The target is phenylalanyl-tRNA synthetase subunit alpha from Flavobacterium, or possibly one domain of it.

Target sequence: MLIKDDYKQFSLTINSYEFQFSNFKEDLNWLNITIYAQDYENRWKSSGAFLNTFELVNLYNWFLALKNDSMLSSTRIDFLEHELSFSYKGNEQILIVNLDFNFHPNKDKYVYGVDEEYKINFDLKSLELESILSSLEKDLKKYPIR

Starting minibinder: DEELDYIREKIERVAEANGATPDEVAEKIYALAEQVDDGDRDQTRRALRVLYDLFPNARDAVSRAFNVAIRRLN

Structure prediction before any mutation:
């Protein structure tokens, strides 16, 4: 999916399942993902198995709720791996991409206990939510829960 | 018990990647998991920061072992 305005962007690409086969059910649904992020100060790319198929479904539904305006109050979606999350400030209609640990722009210089999650803000009104939802729907069809 | 085999495998990966023993890794993971309420994002995030400082390599295995430990203790 792609979230962008005139000056900033964030993209999430699903590369593959992490494991084609596993003896552990826990491992069947992890996805290898790549993020690309750009704002006024930073531009970076990072990859890892930091999202699963159940969480992808939840992310789709979270964005669907934003499009349908049913989430007028502030809300947040979190994942098991804490590299990625999304926040919405309902009063301001601001979507926030939160990036931490391996997805933080300072990943090689990241100081655990000091550095906080990195935030990229987008005005919801400037976003193409239909395009975001269409992209996530294609990903859900390509990477179903197994 | 598949869940116990899973966390053991992840702990062994963490131990190998960081030059630690599996017992050292398990001790830290369970000690921190005992302090975290399941579903408490801030507690989990703070604990993961400590674990990643102690075991900077194979962080996917660190987090997965930690999340299973939380689940088993709650």
């Amino acid at each position: 999916m792609l979230i962008k305005d005139d000056y900033k962007q964030f993209s999430l690409t699903i590369n593959s399942y992490e494991f084609q086969f596993s003896n552990f059910k826990e491992d069947l649904n992890w996805l290898n993902i790549t993020i690309y992020a750009q704002d006024y100060e930073n531009r970076w790319k990072s990859s890892g198995a930091f999202l699963n198929t159940f969480e992808l479904v939840n992310l789709y539904n979270w964005f669907l709720a934003l499009k349908n305006d049913s989430m007028l109050s502030s809300t947040r979606i979190d994942f098991l791996e804490h590299e990625l999350s999304f926040s919405y400030k309902g009063n301001e209609q601001i979507l926030i991409v939160n990036l931490d640990f391996n997805f933080h722009p300072n990943k090689d210089k990241y100081v655990y206990g000091v550095d906080e999650e990195y935030k990229i803000n987008f005005d919801l009104k400037s976003l193409e939510l239909e395009s975001i939802l269409s992209s996530l729907e294609k990903d859900l069809k390509k990477y179903p829960i197994r | 018990d598949e869940e116990l085999d899973y966390i053991r495998e992840k702990i062994e990966r963490v131990a190998e990647a960081n030059g630690a023993t599996p017992d050292e890794v398990a001790e830290k993971i369970y000690a921190l998991a005992e302090q975290v309420d399941d579903g408490d994002r801030d507690q989990t995030r703070r604990a993961l920061r400590v674990l990643y400082d102690l075991f900077p390599n194979a962080r996917d295995a660190v987090s997965r072992a930690f999340n299973v430990a939380i689940r088993r203790l709650n």

Every structure and effect on binding described here is computed by a structure prediction model, not measured.

## Position 44

Q: How does T44V, in the binder's helix 3, compare with the template (the best design so far, here the starting one)?

A: Predicted binding is about the same, so the template stays. Valine rests against target H82 as threonine does, suggesting that the hydroxyl adds little here.

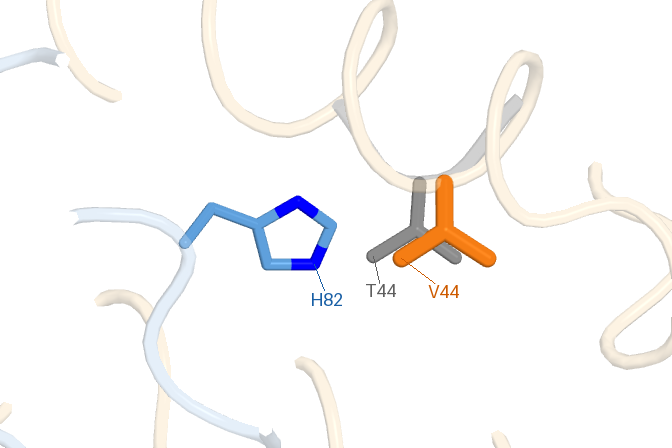
T44V beside target H82, with the old side chain gray, the new one orange and target residues blue. Each close-up shows one of several predicted models, with close polar atoms joined by dashes; the text follows the consensus of the predictions, so the two can differ.

## Positions 41 and 64

Q: What does the double replacement R41Q/R64L do?

A: It is predicted to weaken binding and is dropped. In the template, binder R41 forms salt bridges with target D78 and E117, and binder R64 with target E18, D27 and E81. The candidate lacks both charges and has no reliable docked structure, but this test cannot separate the replacements.

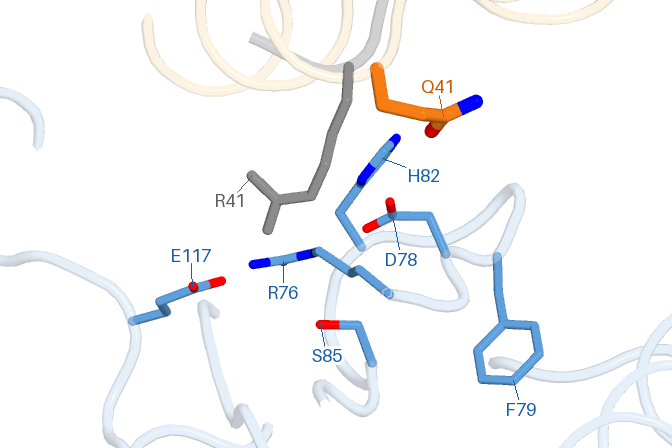
R41Q with target R76, D78, H82 and E117.

## Position 67

Q: What follows from N67L in helix 4?

A: The candidate ties with the template in silico and is not kept. Leucine lies against target L80 just as asparagine does, so a greasier partner brings no evident gain.

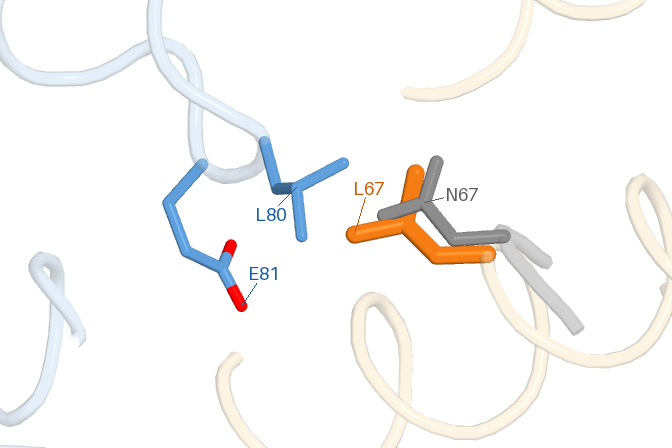
N67L near target L80 and E81.

## Position 6

Q: How does Y6I in helix 1 fare?

A: It is predicted to bind far worse, and tyrosine stays. Binder Y6 lies across target F24, E26 and D27 and hydrogen-bonds to D27. With isoleucine, the model cannot place the binder confidently. The broad ring, its hydroxyl or both probably anchor this helix.

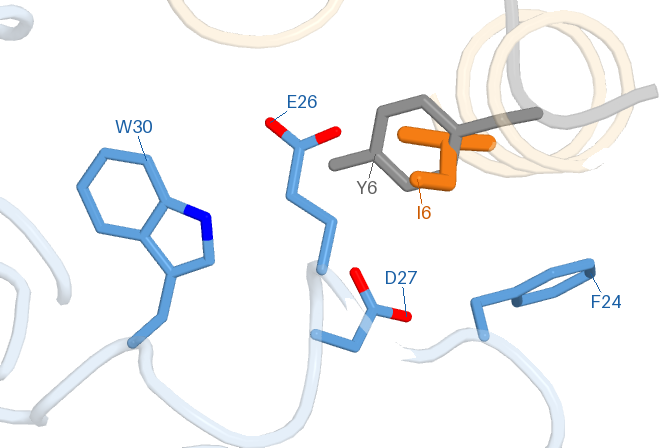
Y6I with target F24, E26, D27 and W30.

## Position 59

Q: What is the effect of R59I in helix 4?

A: Predicted binding hardly moves, and the template stands. Arginine leans on target Y112 and hydrogen-bonds to it, whereas isoleucine only grazes that area. Either those contacts are dispensable, or a new salt bridge from binder R49 to target D100 compensates.

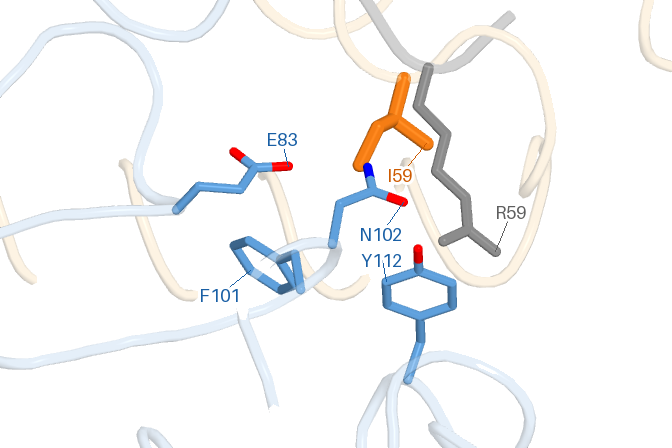
R59I near target F101, N102 and Y112.

## Position 9

Q: Does E9L in helix 1 change anything?

A: It leaves predicted binding much as it was and is set aside. Leucine keeps glutamate's contact with target F24 and removes a negative charge near target D27. Binder E2, however, loses its hydrogen bond to the backbone of target K25, perhaps offsetting any benefit.

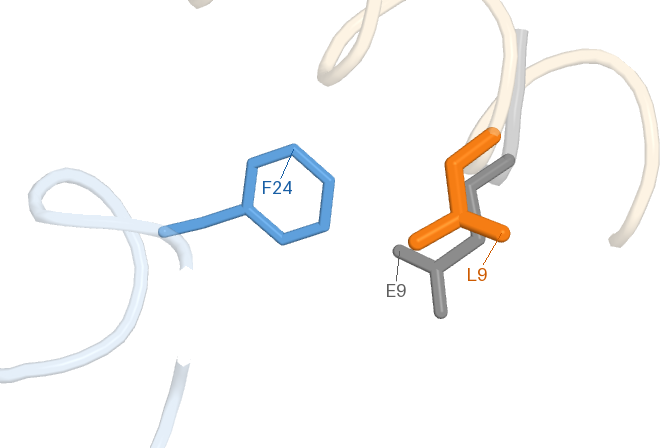
E9L beside target F24.

## Position 44 again

Q: What happens with T44I?

A: This candidate is also level in silico and is not adopted. Isoleucine touches target H82, and as with valine, binder R41 loses contact with target R76 and E117. Extra hydrocarbon seems to earn nothing here.

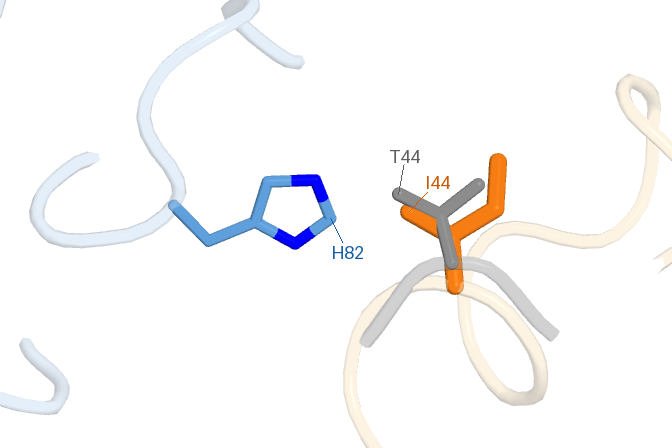
T44I beside target H82.

## Position 64

Q: What does R64L do by itself?

A: It underperforms in silico and is discarded, with no dependable pose to inspect. Besides pairing with target E18, D27 and E81, binder R64 lies against target W30 and hydrogen-bonds to the backbone of target A49. Leucine can supply neither charge nor side-chain hydrogen bonds, which likely explains the loss. R41Q is therefore not needed to explain the earlier double replacement's result.

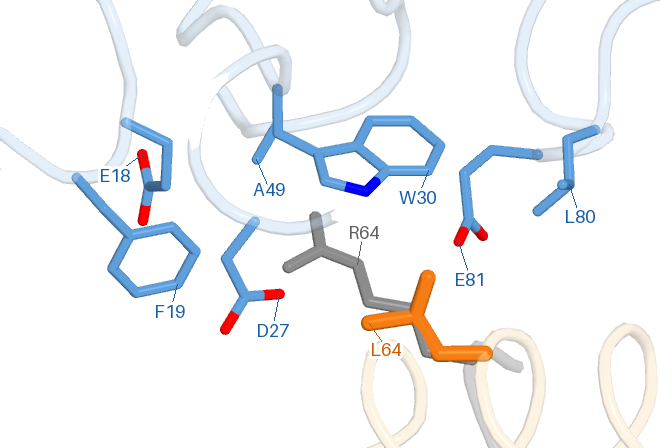
R64L among target E18, D27, W30, A49 and E81.

## Position 41

Q: How does R41Y in helix 3 compare?

A: It is predicted to bind about as well, leaving the template unchanged. Tyrosine gives up the salt bridges to target D78 and E117, but rests on target D78 and H82 and puts no positive charge beside target R76. These effects may cancel.

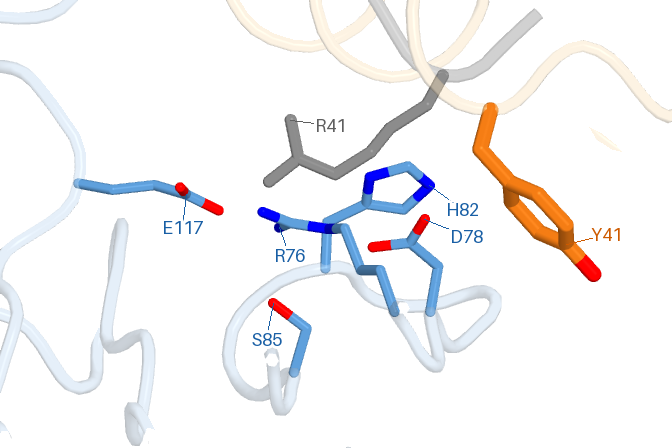
R41Y with target R76, D78, H82 and E117.

## Positions 45 and 67

Q: What comes of R45L/N67P?

A: The pair is predicted to weaken binding sharply and is rejected. No trustworthy pose emerges. Leucine cannot make binder R45's salt bridges to target D100 and E116, while proline, lacking a backbone NH, may distort helix 4 where it meets target L80. Either could be responsible.

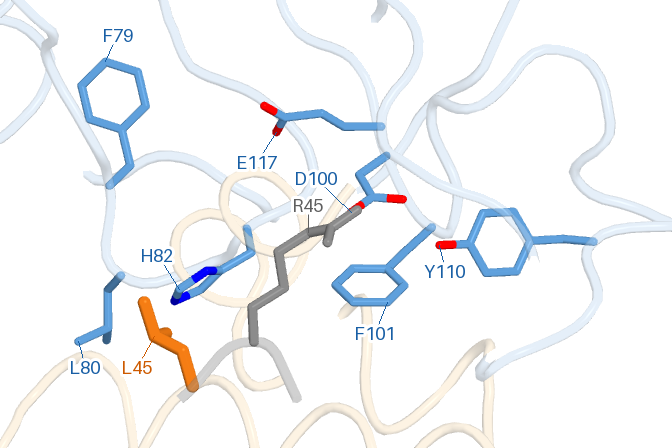
R45L laid onto the template's pose, near target H82, D100, F101 and Y110.

## Positions 49 and 71

Q: How does the binder respond to R49K/R71Y?

A: Predicted binding is essentially unchanged, and neither replacement is kept. Lysine retains arginine's contacts with target F101, Y112 and the D115 backbone, but not its salt bridge to E116. Tyrosine at 71 loses the salt bridge to target E26 and finds no lasting partner. Neither bridge looks essential, though new contacts elsewhere may mask a cost.

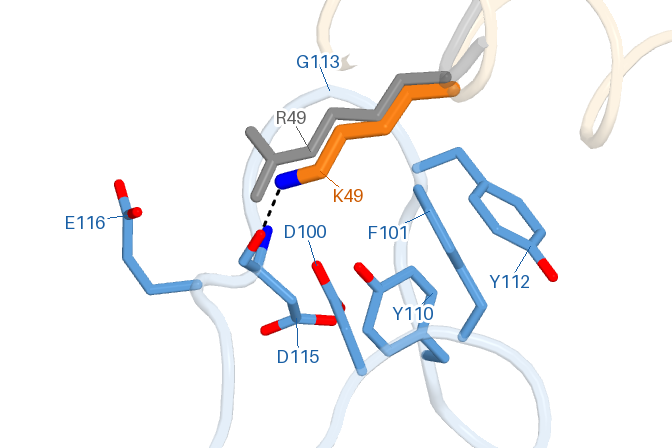
R49K with target F101, Y112, D115 and E116.

## Position 35

Q: What does Q35G in helix 2 do?

A: It is predicted to strengthen binding, and the candidate becomes the template. Neither glutamine nor glycine touches the target consistently, so contacts do not explain the gain. An effect on the binder's own shape is possible.

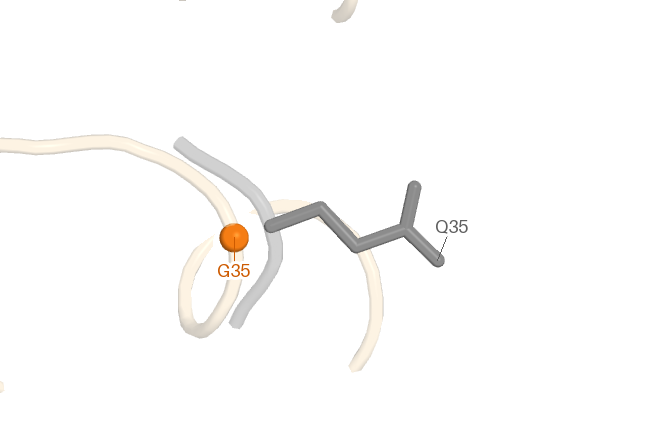
Q35G, with no target residue close enough to be drawn.

## Position 59 again

Q: How does R59P perform?

A: It underperforms badly in silico and is not kept. The model finds no convincing pose. Isoleucine gave up the same arginine contacts with target Y112 at no apparent cost, so the likelier cause is proline disturbing the backbone of helix 4.

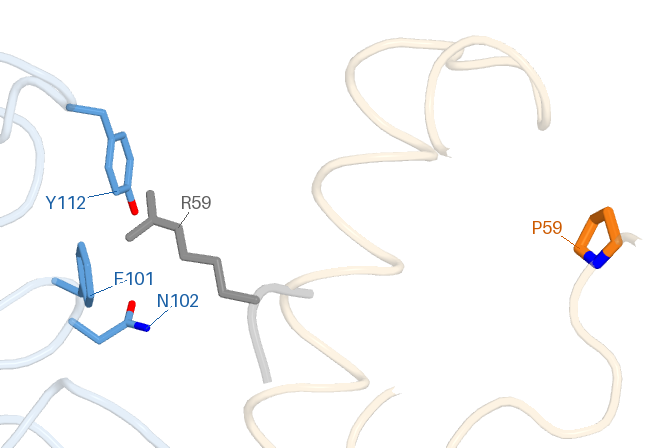
R59P laid onto the template's pose, near target F101, N102 and Y112.

## Positions 48 and 53

Q: What is the result of L48K/D53N in helix 3?

A: The candidate is predicted to bind better, and both replacements enter the template. Leucine at 48 contacts only target H82. Lysine keeps that contact, touches target F101, forms a salt bridge with E81 and hydrogen-bonds to the L80 backbone. At 53, aspartate merely brushes target Y112, while asparagine settles against it and hydrogen-bonds to its backbone. Both shifts toward positive charge plausibly suit this acidic surface, but neither is tested alone.

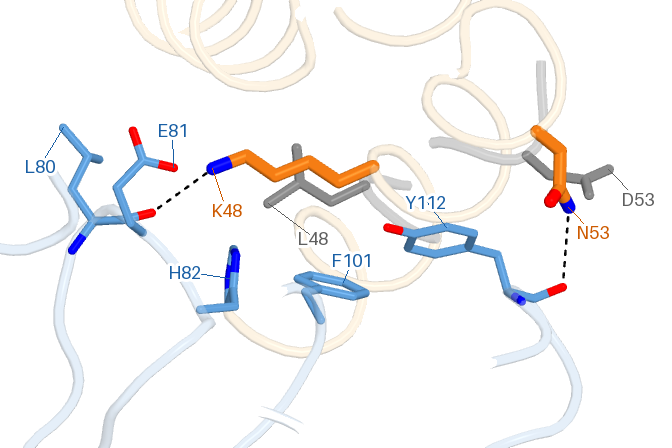
L48K/D53N with target L80, E81, H82, F101 and Y112.

## Position 44 beside K48

Q: What does T44D do in this template?

A: It outperforms in silico and is carried forward. Threonine now hydrogen-bonds to target H82, and aspartate both bonds to that ring and presses against it. Binder R41 also shifts, trading its salt bridge with target D78 for hydrogen bonds to H82 and the L80 backbone. A short polar acceptor may organize this patch in a way that valine and isoleucine, tried in an earlier template, cannot.

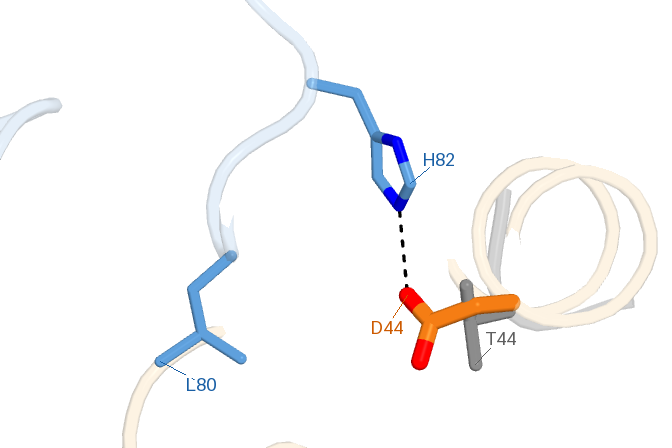
T44D near target L80 and H82.

## Position 49

Q: What happens with R49A?

A: Binding is predicted to strengthen, giving a new template. Alanine keeps contact with target Y112 but gives up arginine's contact with F101 and its salt bridges to D100 and E116. Meanwhile, binder R45 gains hydrogen bonds to target Y110 and the D115 backbone. A small neighbor may give R45 room that arginine or lysine would deny it.

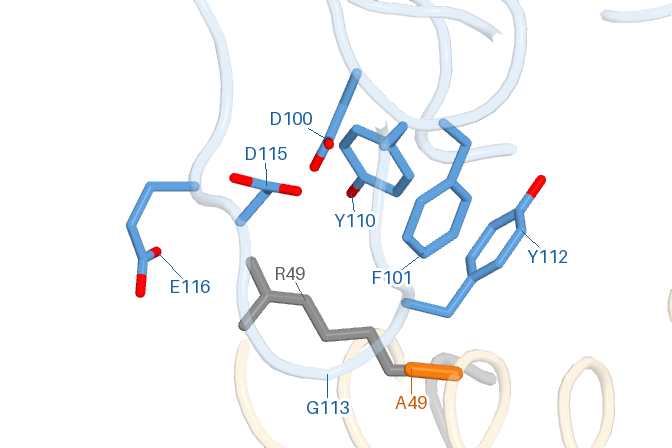
R49A with target D100, F101, Y110, Y112, D115 and E116.

## Position 68

Q: How does V68F in helix 4 fare?

A: There is no clear change in predicted binding, so valine stays. It rests against target E26, whereas the larger phenylalanine makes no persistent contact. That valine contact seems to matter little.

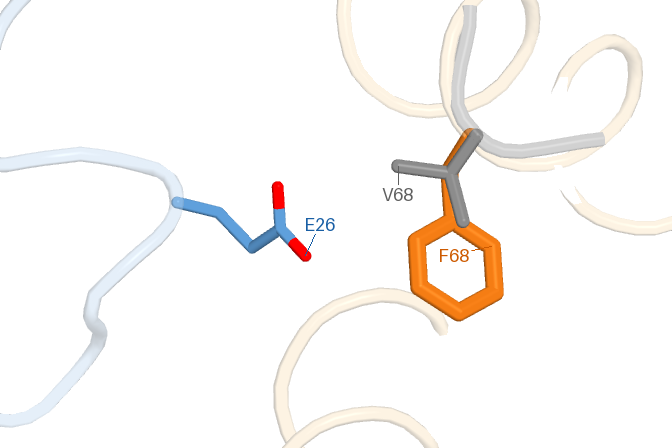
V68F near target E26.

## Positions 44 and 60

Q: What is the effect of D44E/D60A?

A: The candidate is predicted to bind worse and is dropped. The longer glutamate loses aspartate's hydrogen bond to target H82, and binder K48 and N53 lose their bonds to the target backbone. Alanine at 60 removes a negative charge near target E18 but scarcely reaches the surface. A poorer fit at 44 is a plausible cause, though D60A may contribute.

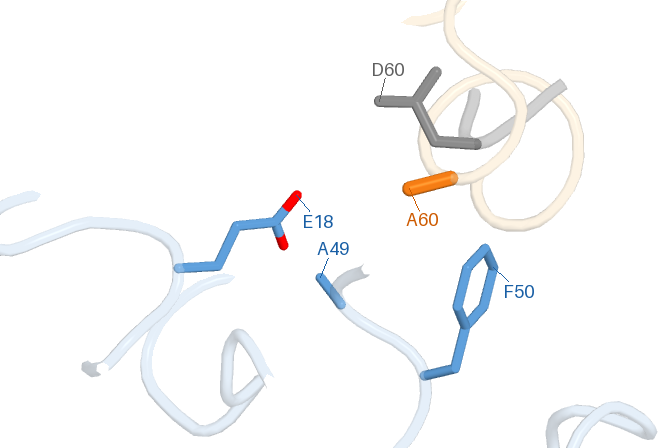
D60A near target E18, A49 and F50.

## Positions 10 and 45

Q: How does K10Q/R45V compare?

A: It underperforms in silico, so the template is retained. Glutamine loses binder K10's salt bridge to target D27. Valine at 45 touches target H82 and Y112, but lacks arginine's salt bridge to D100 and its hydrogen bonds to Y110 and the D115 backbone. Both replacements remove a positive charge from beside an acid, and their shares of the loss are unknown.

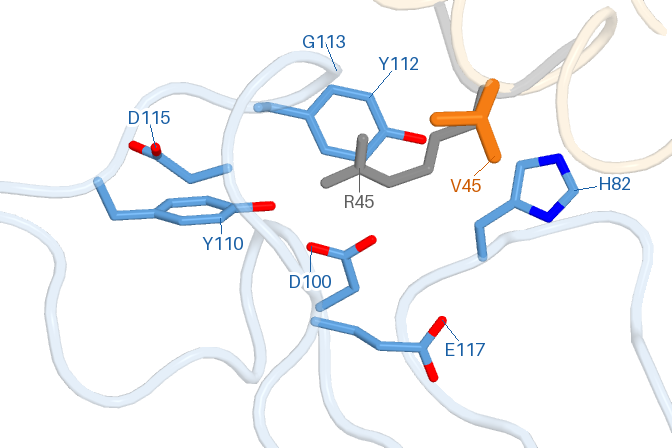
R45V with target H82, D100, Y110, Y112 and D115.

## The resulting design

The best design carries Q35G/T44D/L48K/R49A/D53N. It is predicted to bind far better than the start, with a confidently modelled interface.

Final sequence: DEELDYIREKIERVAEANGATPDEVAEKIYALAEGVDDGDRDQDRRAKAVLYNLFPNARDAVSRAFNVAIRRLN

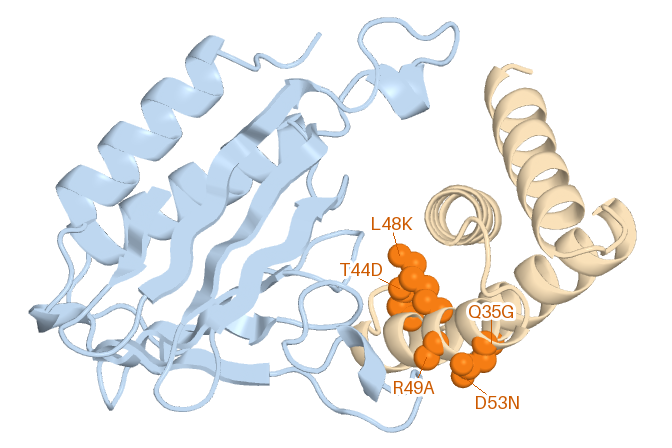
The final complex, with the target pale blue, the binder pale orange and side chains that differ from the start as orange spheres.

## What this target wants

The predictions favor a binder that meets acidic loops with long, positive side chains. The clearest case is binder R64, facing target E18, E81 and W30. Binder K48 at target E81, R45 at D100 and K10 at D27 fit the pattern, although each is changed only alongside another position. In helix 1, tyrosine is strongly preferred to isoleucine at 6, against target F24, E26 and D27.

Around target H82, the model favors a short hydrogen-bonding aspartate at binder 44. Beside target Y112, it favors a small residue at binder 49 and, together with K48, asparagine at 53. Glycine at 35 helps for reasons the contacts do not reveal.

The predictions argue against proline in helix 4, particularly at 59, and against trading Y6 or R64 for an aliphatic side chain. The hydrophobic replacements tried at binder 9, 41, 44, 59, 67 and 68 bring no computed gain, so well-placed polar contacts look more useful here than added hydrophobic bulk.